Researcher: The target is the DUF4367 domain-containing protein from Qingrenia yutianensis: MQIPNPLVEYKTVDEAKNTLSFDAPVPTFVPDGYKIDYVGTIAGETLQIFYKNGKNEIVFRAAKGSDDISGDYNVYKNTKTVSVNGTDAKYRENVETSGAVWTKDGLTFSVYADTVISEKDASDIIASVK

The starting antibody Fv, numbered sequentially along each chain, is: VH: EVQLQQSGPVLVKPGASVKISCKASGYTFTDYYMHWVRQSNGKSLEWIGRIYPSSDHTSYKHNFKDKASLTVDKSSSTAYMELHSLTSEDSAVYYCARDYFEYWGQGTTLTVSS VL: QAVVTQESALTTSPGETVTLTCRSSTGAINENTQLNWVQEKPDHLFTGLIAGFNIRFPGVPARFSGSLIGDKAALTITGAQTEDEAIYFCALGSLFNWVFGGGTKLTVL

Predicted starting complex, target first:
């Protein structure tokens, strides 16, 4: 007997989106050098996209609800609210990692990087989620 | 029966690179992450990284990004970890472990000595 | 970085119920947290016990159970046996990191 793996990988973003009970918006902008490395779902409920540039990663997640779904347990030194096209997002960073969480139209989103990406790049990712 | 069989102990000089293997059997190799973990002085467990064999997707702990490179050979159901630029601080027992840490290899002792 | 804290040592007797805990410095451990329990027996024999908060791996005795107690994860051994003497680690997963606790040495006398 094996423990169920909640992660299901798909070949394309559209294939992953088609398995969800909601129409998941996705980023159309990522910083230079980042390419999609992995697309999947978590527990059939959360869209997850990994973007990779060398060994650096950016992870996008989208799900129904308003909870923080980022899986991000880092301690952050700096936290601020950024306003992107009328939507408030909580931007946060420490010396090694950064991210943002926000809600819109009954959906909750996160972006999380294993490097410190600029507030401008974070805002551009958030603005690009459609 | 799930088994993870690791390569034997290694003694090397500082500055060397080594490659440790972990051969999996008893399950579908491509369905599960393979993790790598080390234990120094028999106390602290440190997560190094993981690889998803189906897609070669890797993630590394920040401080191991320049130290470790994870690969797989799907045809032999074998995971590999290459460790670079070794120092005495890298002396430890290194383990592969499946997905939820339910199955572990027997460990590979690495000794880095001048 | 998260710090995962466990009791360093606990002593129990055969037949007693003992509970080991695991807490994170970054916040509550809840049902959305990737948390696993691992047992180390002598000669570095590591095996998994629990995934999530209550899924036992195959072959793990029913006396082992996992739960959430307040903001912590707990491993309870109901009716401890002498063979349960071991070191018990919890592992907390995040996107780019897994953090192990320091381990609890359980002595059964």
């Amino acid at each position: 007997m094996q423990i169920p793996n909640p992660l299901v990988e798909y070949k394309t973003v559209d294939e992953a989106k088609n398995t969800l009970s909601f129409d998941a918006p996705v980023p159309t902008f990522v910083p230079d050098g980042y390419k999609i490395d992995y697309v999947g779902t978590i527990a059939g409920e959360t869209l997850q996209i990994f973007y990779k540039n060398g060994k650096n990663e950016i992870v996008f997640r989208a799900a129904k609800g308003s909870d923080d779904i980022s899986g991000d347990y880092n301690v952050y030194k700096n936290t601020k609210t950024v306003s992107v096209n009328g939507t408030d997002a909580k931007y946060r960073e420490n010396v090694e990692t950064s991210g943002a969480v926000w809600t819109k139209d009954g959906l909750t989103f996160s972006v999380y990087a294993d490097t410190v990406i600029s507030e401008k790049d974070a805002s551009d990712i958030i603005a690009s989620v459609k | 029966e799930v088994q993870l069989q690791q390569s034997g102990p290694v003694l090397v000089k500082p500055g060397a690179s080594v490659k440790i293997s972990c051969k999996a059997s008893g399950y579908t190799f491509t369905d599960y992450y393979m993790h790598w973990v080390r234990q120094s002085n028999g106390k602290s467990l440190e997560w190094i990284g993981r690889i998803y064999p189906s897609s070669d997707h890797t993630s590394y702990k920040h401080n191991f990004k320049d130290k470790a490179s994870l690969t797989v050979d799907k045809s032999s159901s074998t995971a590999y970890m290459e460790l670079h630029s070794l120092t005495s601080e890298d002396s430890a027992v290194y383990y592969c472990a499946r997905d939820y840490f339910e199955y572990w290899g027997q460990g590979t002792t690495l000794t880095v000595s001048s | 970085q998260a710090v995962v804290t466990q009791e360093s040592a606990l002593t129990t007797s055969p037949g007693e119920t003992v509970t080991l805990t695991c807490r994170s410095s970054t916040g509550a451990i809840n049902e959305n947290t990737q948390l696993n329990w691992v047992q180390e027996k002598p000669d570095h024999l590591f095996t998994g016990l629990i995934a999530g908060f209550n899924i036992r791996f195959p072959g793990v005795p029913a006396r082992f159970s996992g739960s959430l107690i307040g903001d912590k994860a707990a491993l309870t051994i109901t009716g401890a046996q002498t063979e349960d003497e071991a070191i018990y680690f919890c592992a907390l997963g995040s996107l780019f990191n897994w953090v192990f606790g320091g381990g609890t040495k359980l002595t059964v006398l």

Modeller: Every structure and outcome here is computed by prediction, with no binding measured.

Researcher: The first round changes heavy T to H at position 58 and light F to K at position 96. What happens?

Modeller: The modelled interface deteriorates sharply, so the start remains the parent. Heavy T58 hydrogen-bonds to target K52, while light F96 rests against target V59, Y112 and their neighbours. Burying a charge there may be costly, but the variant cannot be placed reliably, and neither mutation is isolated.

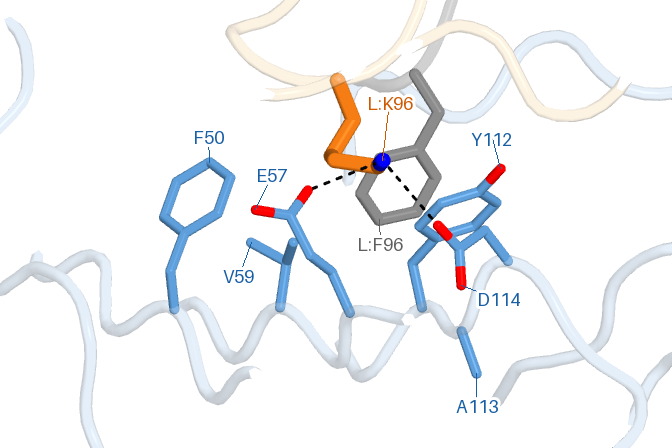
Light F to K at position 96, old side chain gray and new orange, with target V59 and Y112 in blue. Dashes in these pictures mark polar contacts in a single prediction; the text counts only contacts that most of the models share.

Researcher: And heavy Y to R at position 33, with light L to F at position 95?

Modeller: It ranks about level, and the parent stays. Heavy 33 touches target L7 either way. Light F95 keeps target V59 and Y112 and adds R61 and S70, without evident benefit.

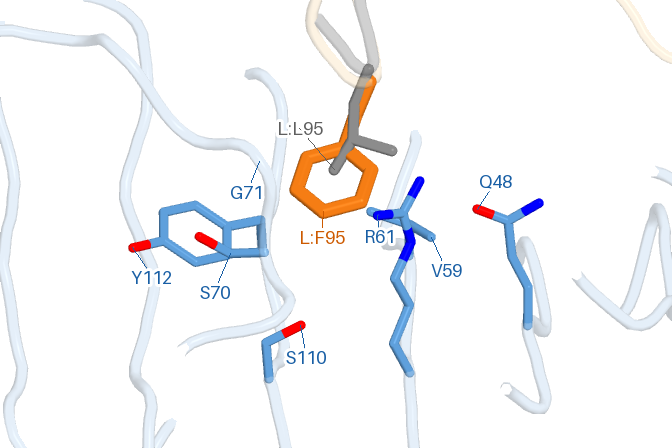
Light L to F at position 95, with target V59, R61, S70 and Y112.

Researcher: What about heavy Y to F at position 52 and S to L at position 54?

Modeller: Little changes, so neither is kept. Heavy 52 lies against target Y38 with or without its hydroxyl, and heavy 54 still only grazes target E9.

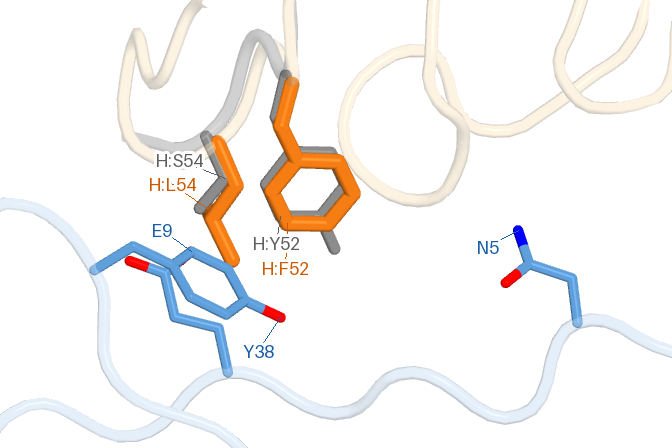
Heavy Y to F at position 52 and S to L at position 54, with target E9 and Y38.

Researcher: Light T to S at position 33 and S to G at position 94?

Modeller: Another tie, leaving the parent in place. Light 33 still skims target Y73, while glycine at light 94 loosens the contact with that ring at no apparent cost.

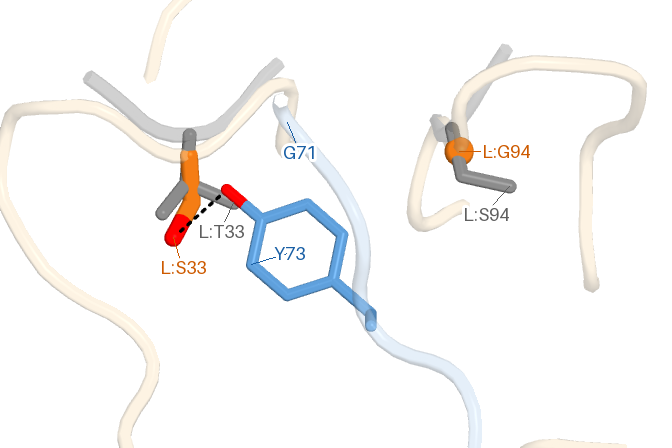
Light T to S at position 33 and S to G at position 94, with target G71 and Y73.

Researcher: Heavy S to N at position 59, with light N to Q at position 32?

Modeller: A predicted loss, and both are dropped. Heavy N59 preserves the hydrogen bond to target E57, and light 32 remains peripheral. However, light L95 loses target V59 and Y112, and light F96 loses target A113, suggesting disturbed hydrophobic packing.

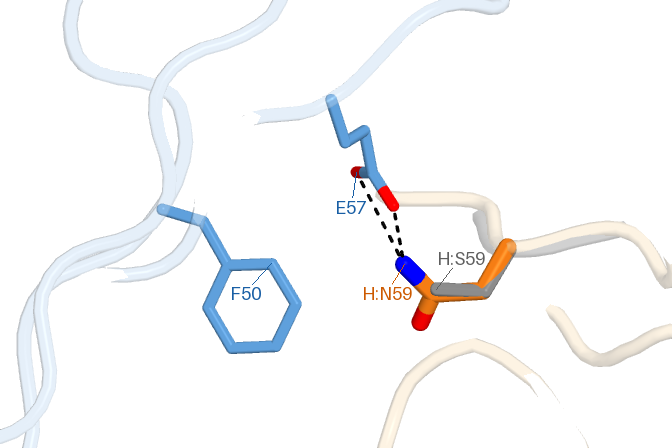
Heavy S to N at position 59, with target F50 and E57.

Researcher: How do heavy D to Q at position 99 and Y to F at position 100 fare?

Modeller: They bring a large predicted gain and make the new parent. In CDR-H3, D99 has no stable partner, whereas Q99 hydrogen-bonds to target N5. Heavy F100 trades tyrosine's contact with target I3 and bond to the P4 backbone for packing against P6. A neutral amide and a nonpolar ring plausibly suit this uncharged, proline-rich stretch, though their contributions cannot be separated.

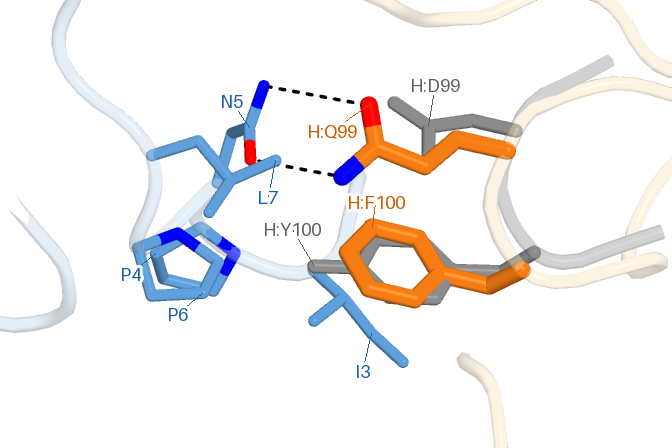
Heavy D to Q at position 99 and Y to F at position 100, with target I3, P4, N5 and P6.

Researcher: Heavy Y to L at position 32, with light Q to E at position 34?

Modeller: The ranking holds steady, and neither carries forward. Heavy 32 gives up its hydrogen bond to target Q2, and light 34 its faint contact with target Y73. Extra contact between heavy K65 and target D114 may compensate.

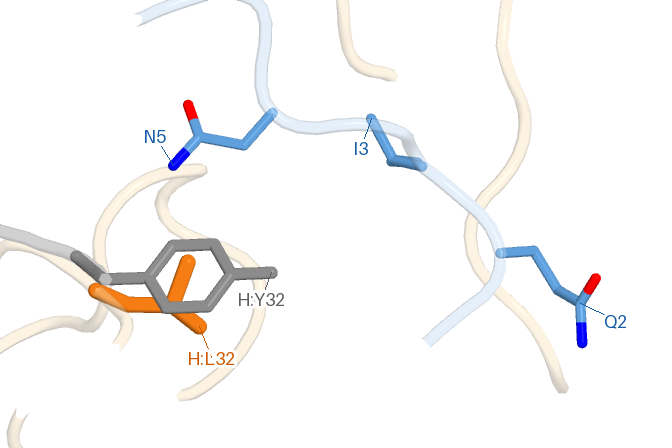
Heavy Y to L at position 32, with target Q2 and N5.

Researcher: Heavy H to R at position 57 and T to Q at position 58?

Modeller: That ranks far worse, so the parent stands. Heavy R57 gains salt bridges to target E9 and D37 but loses histidine's packing against F50. Heavy Q58 holds target K52 only through its backbone, and heavy Y52 loses target E9 and Y38. The longer side chains may disrupt CDR-H2's fit more than salt bridges can repay.

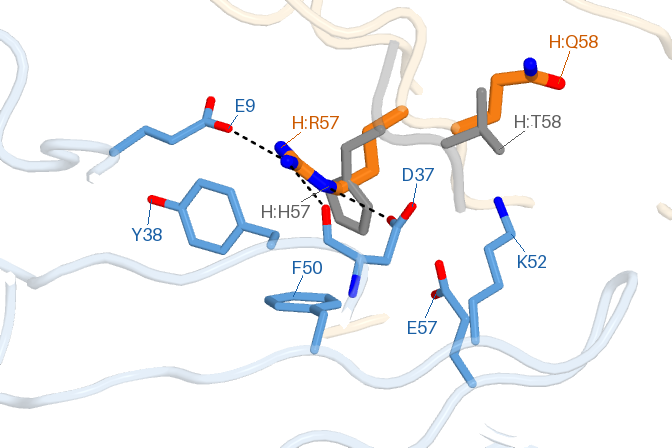
Heavy H to R at position 57 and T to Q at position 58, with target E9, D37, F50 and K52.

Researcher: Heavy F to W at position 100, with light T to V at position 33?

Modeller: The modelled interface deteriorates, and both are discarded. Tryptophan still meets target P6, while valine loses a marginal contact with target Y73. These contacts don't explain the loss.

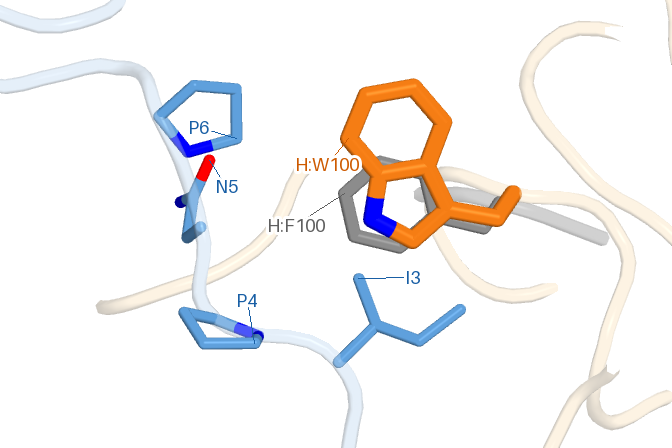
Heavy F to W at position 100, with target P6.

Researcher: Light T to W at position 26 and G to Y at position 93?

Modeller: Essentially unchanged, so the parent continues. Light W26 loses threonine's bond to the target Y73 backbone and its contact with V75, while light Y93 only brushes the target. New hydrogen bonds from light S94 to target Y73 and N74 may offset that.

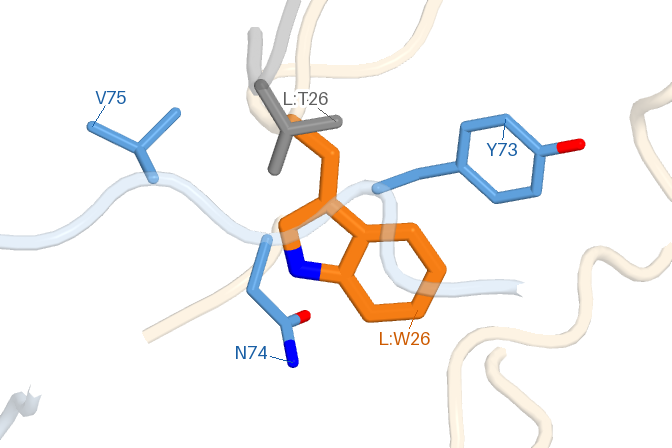
Light T to W at position 26, with target Y73, N74 and V75.

Researcher: Heavy H to L at position 57, with light T to N at position 33?

Modeller: This round ranks worse and is set aside. Leucine keeps the packing against target Y38 and F50 but cannot make histidine's hydrogen bond to D37. Light 33 still hardly reaches target Y73. Histidine's combination of ring and polarity may matter, although the pairing leaves that uncertain.

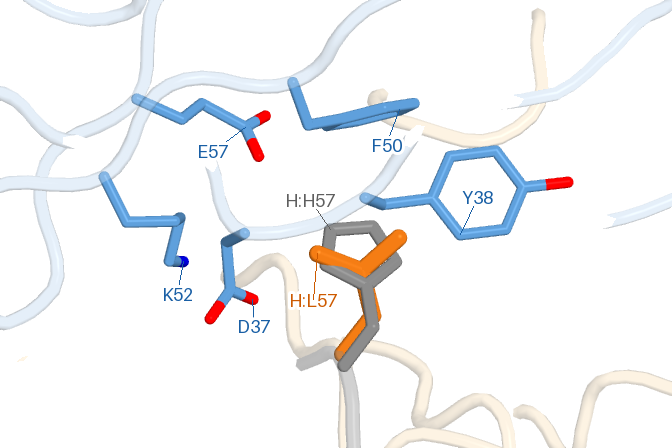
Heavy H to L at position 57, with target D37, Y38 and F50.

Researcher: Heavy T to S at position 58 and R to M at position 98?

Modeller: The modelled interface improves, and both join the parent. Serine retains the hydroxyl and the hydrogen bonding to target K52. Heavy M98 packs against target Q2 where arginine hydrogen-bonds, and heavy Y32 also loses its bond there. Removing a charge or a methyl group might help, but the contacts give no clear reason.

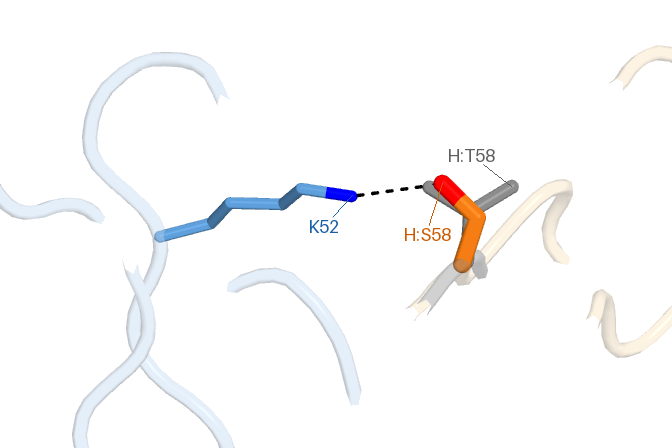
Heavy T to S at position 58, with target K52.

Researcher: Heavy Y to L at position 52, with light G to Q at position 93?

Modeller: A predicted gain, so this becomes the parent. Heavy L52 keeps target Y38 and releases E9, while light 93 remains at the fringe of target G71 and Y73. The benefit may be indirect: light A28 and T33 gain hydrogen bonds to target Y73, and heavy K65 to the target D114 backbone, even as heavy H57 loses its bond to target D37.

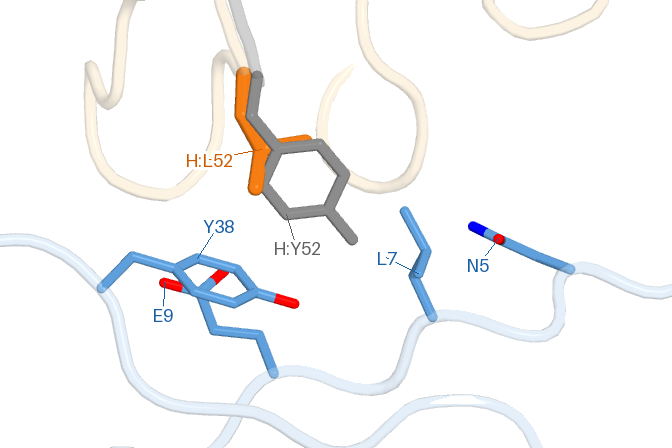
Heavy Y to L at position 52, with target E9 and Y38.

Researcher: Heavy E to T at position 102, with light G to E at position 27?

Modeller: No appreciable difference, and neither is adopted. Heavy 102 loses a glancing contact with target Q2. Light E27 settles against target Y73, which glycine scarcely reaches, without lifting the ranking.

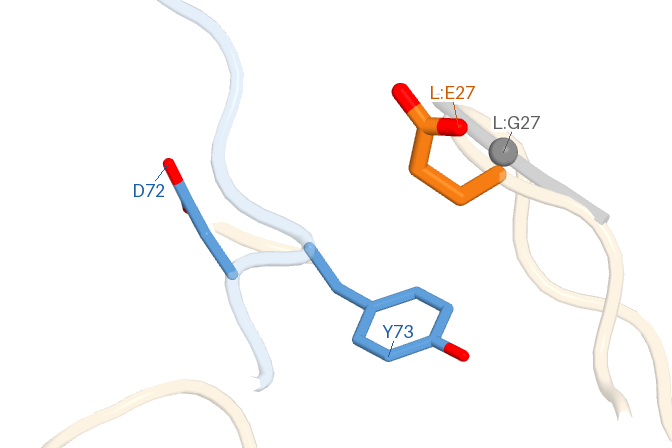
Light G to E at position 27, with target D72 and Y73.

Researcher: Which design ranks best overall?

Modeller: The one carrying heavy L52, S58, M98, Q99 and F100 with light Q93. It ranks far better than the start, with a confidently predicted interface: VH: EVQLQQSGPVLVKPGASVKISCKASGYTFTDYYMHWVRQSNGKSLEWIGRILPSSDHSSYKHNFKDKASLTVDKSSSTAYMELHSLTSEDSAVYYCAMQFFEYWGQGTTLTVSS VL: QAVVTQESALTTSPGETVTLTCRSSTGAINENTQLNWVQEKPDHLFTGLIAGFNIRFPGVPARFSGSLIGDKAALTITGAQTEDEAIYFCALQSLFNWVFGGGTKLTVL

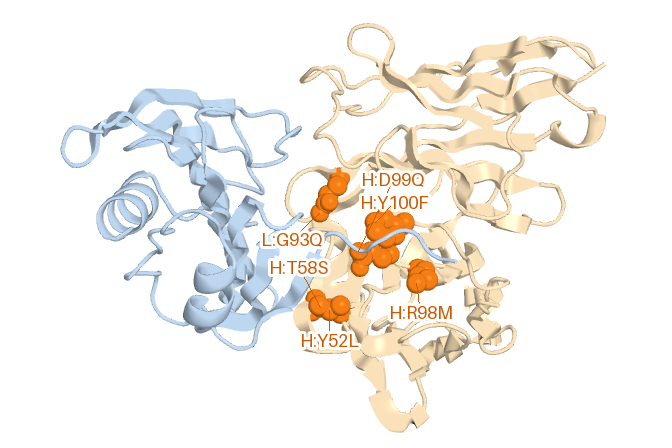
The final complex, target pale blue and binder pale orange, with side chains that differ from the start as orange spheres.

Researcher: What does this target want from a binder?

Modeller: With mutations always paired, individual preferences are inferences. The predictions favor an amide at heavy 99 and phenylalanine at heavy 100, facing target N5 and P6. Along the target's strands, they favor leucine at heavy 52 against Y38, histidine at heavy 57 against Y38 and F50, and small hydroxyl side chains at heavy 58 and 59 for K52 and E57. Heavy K65 supplies a salt bridge to target D114.

They also favor hydrophobic residues at light 95 and 96 around target Y112, and hydrogen-bond partners for target Y73. They disfavor the combinations that put bulkier residues at heavy 58, 59 or 100, replace heavy H57, or introduce lysine at light 96. Added contacts alone, even salt bridges, do not ensure a predicted gain.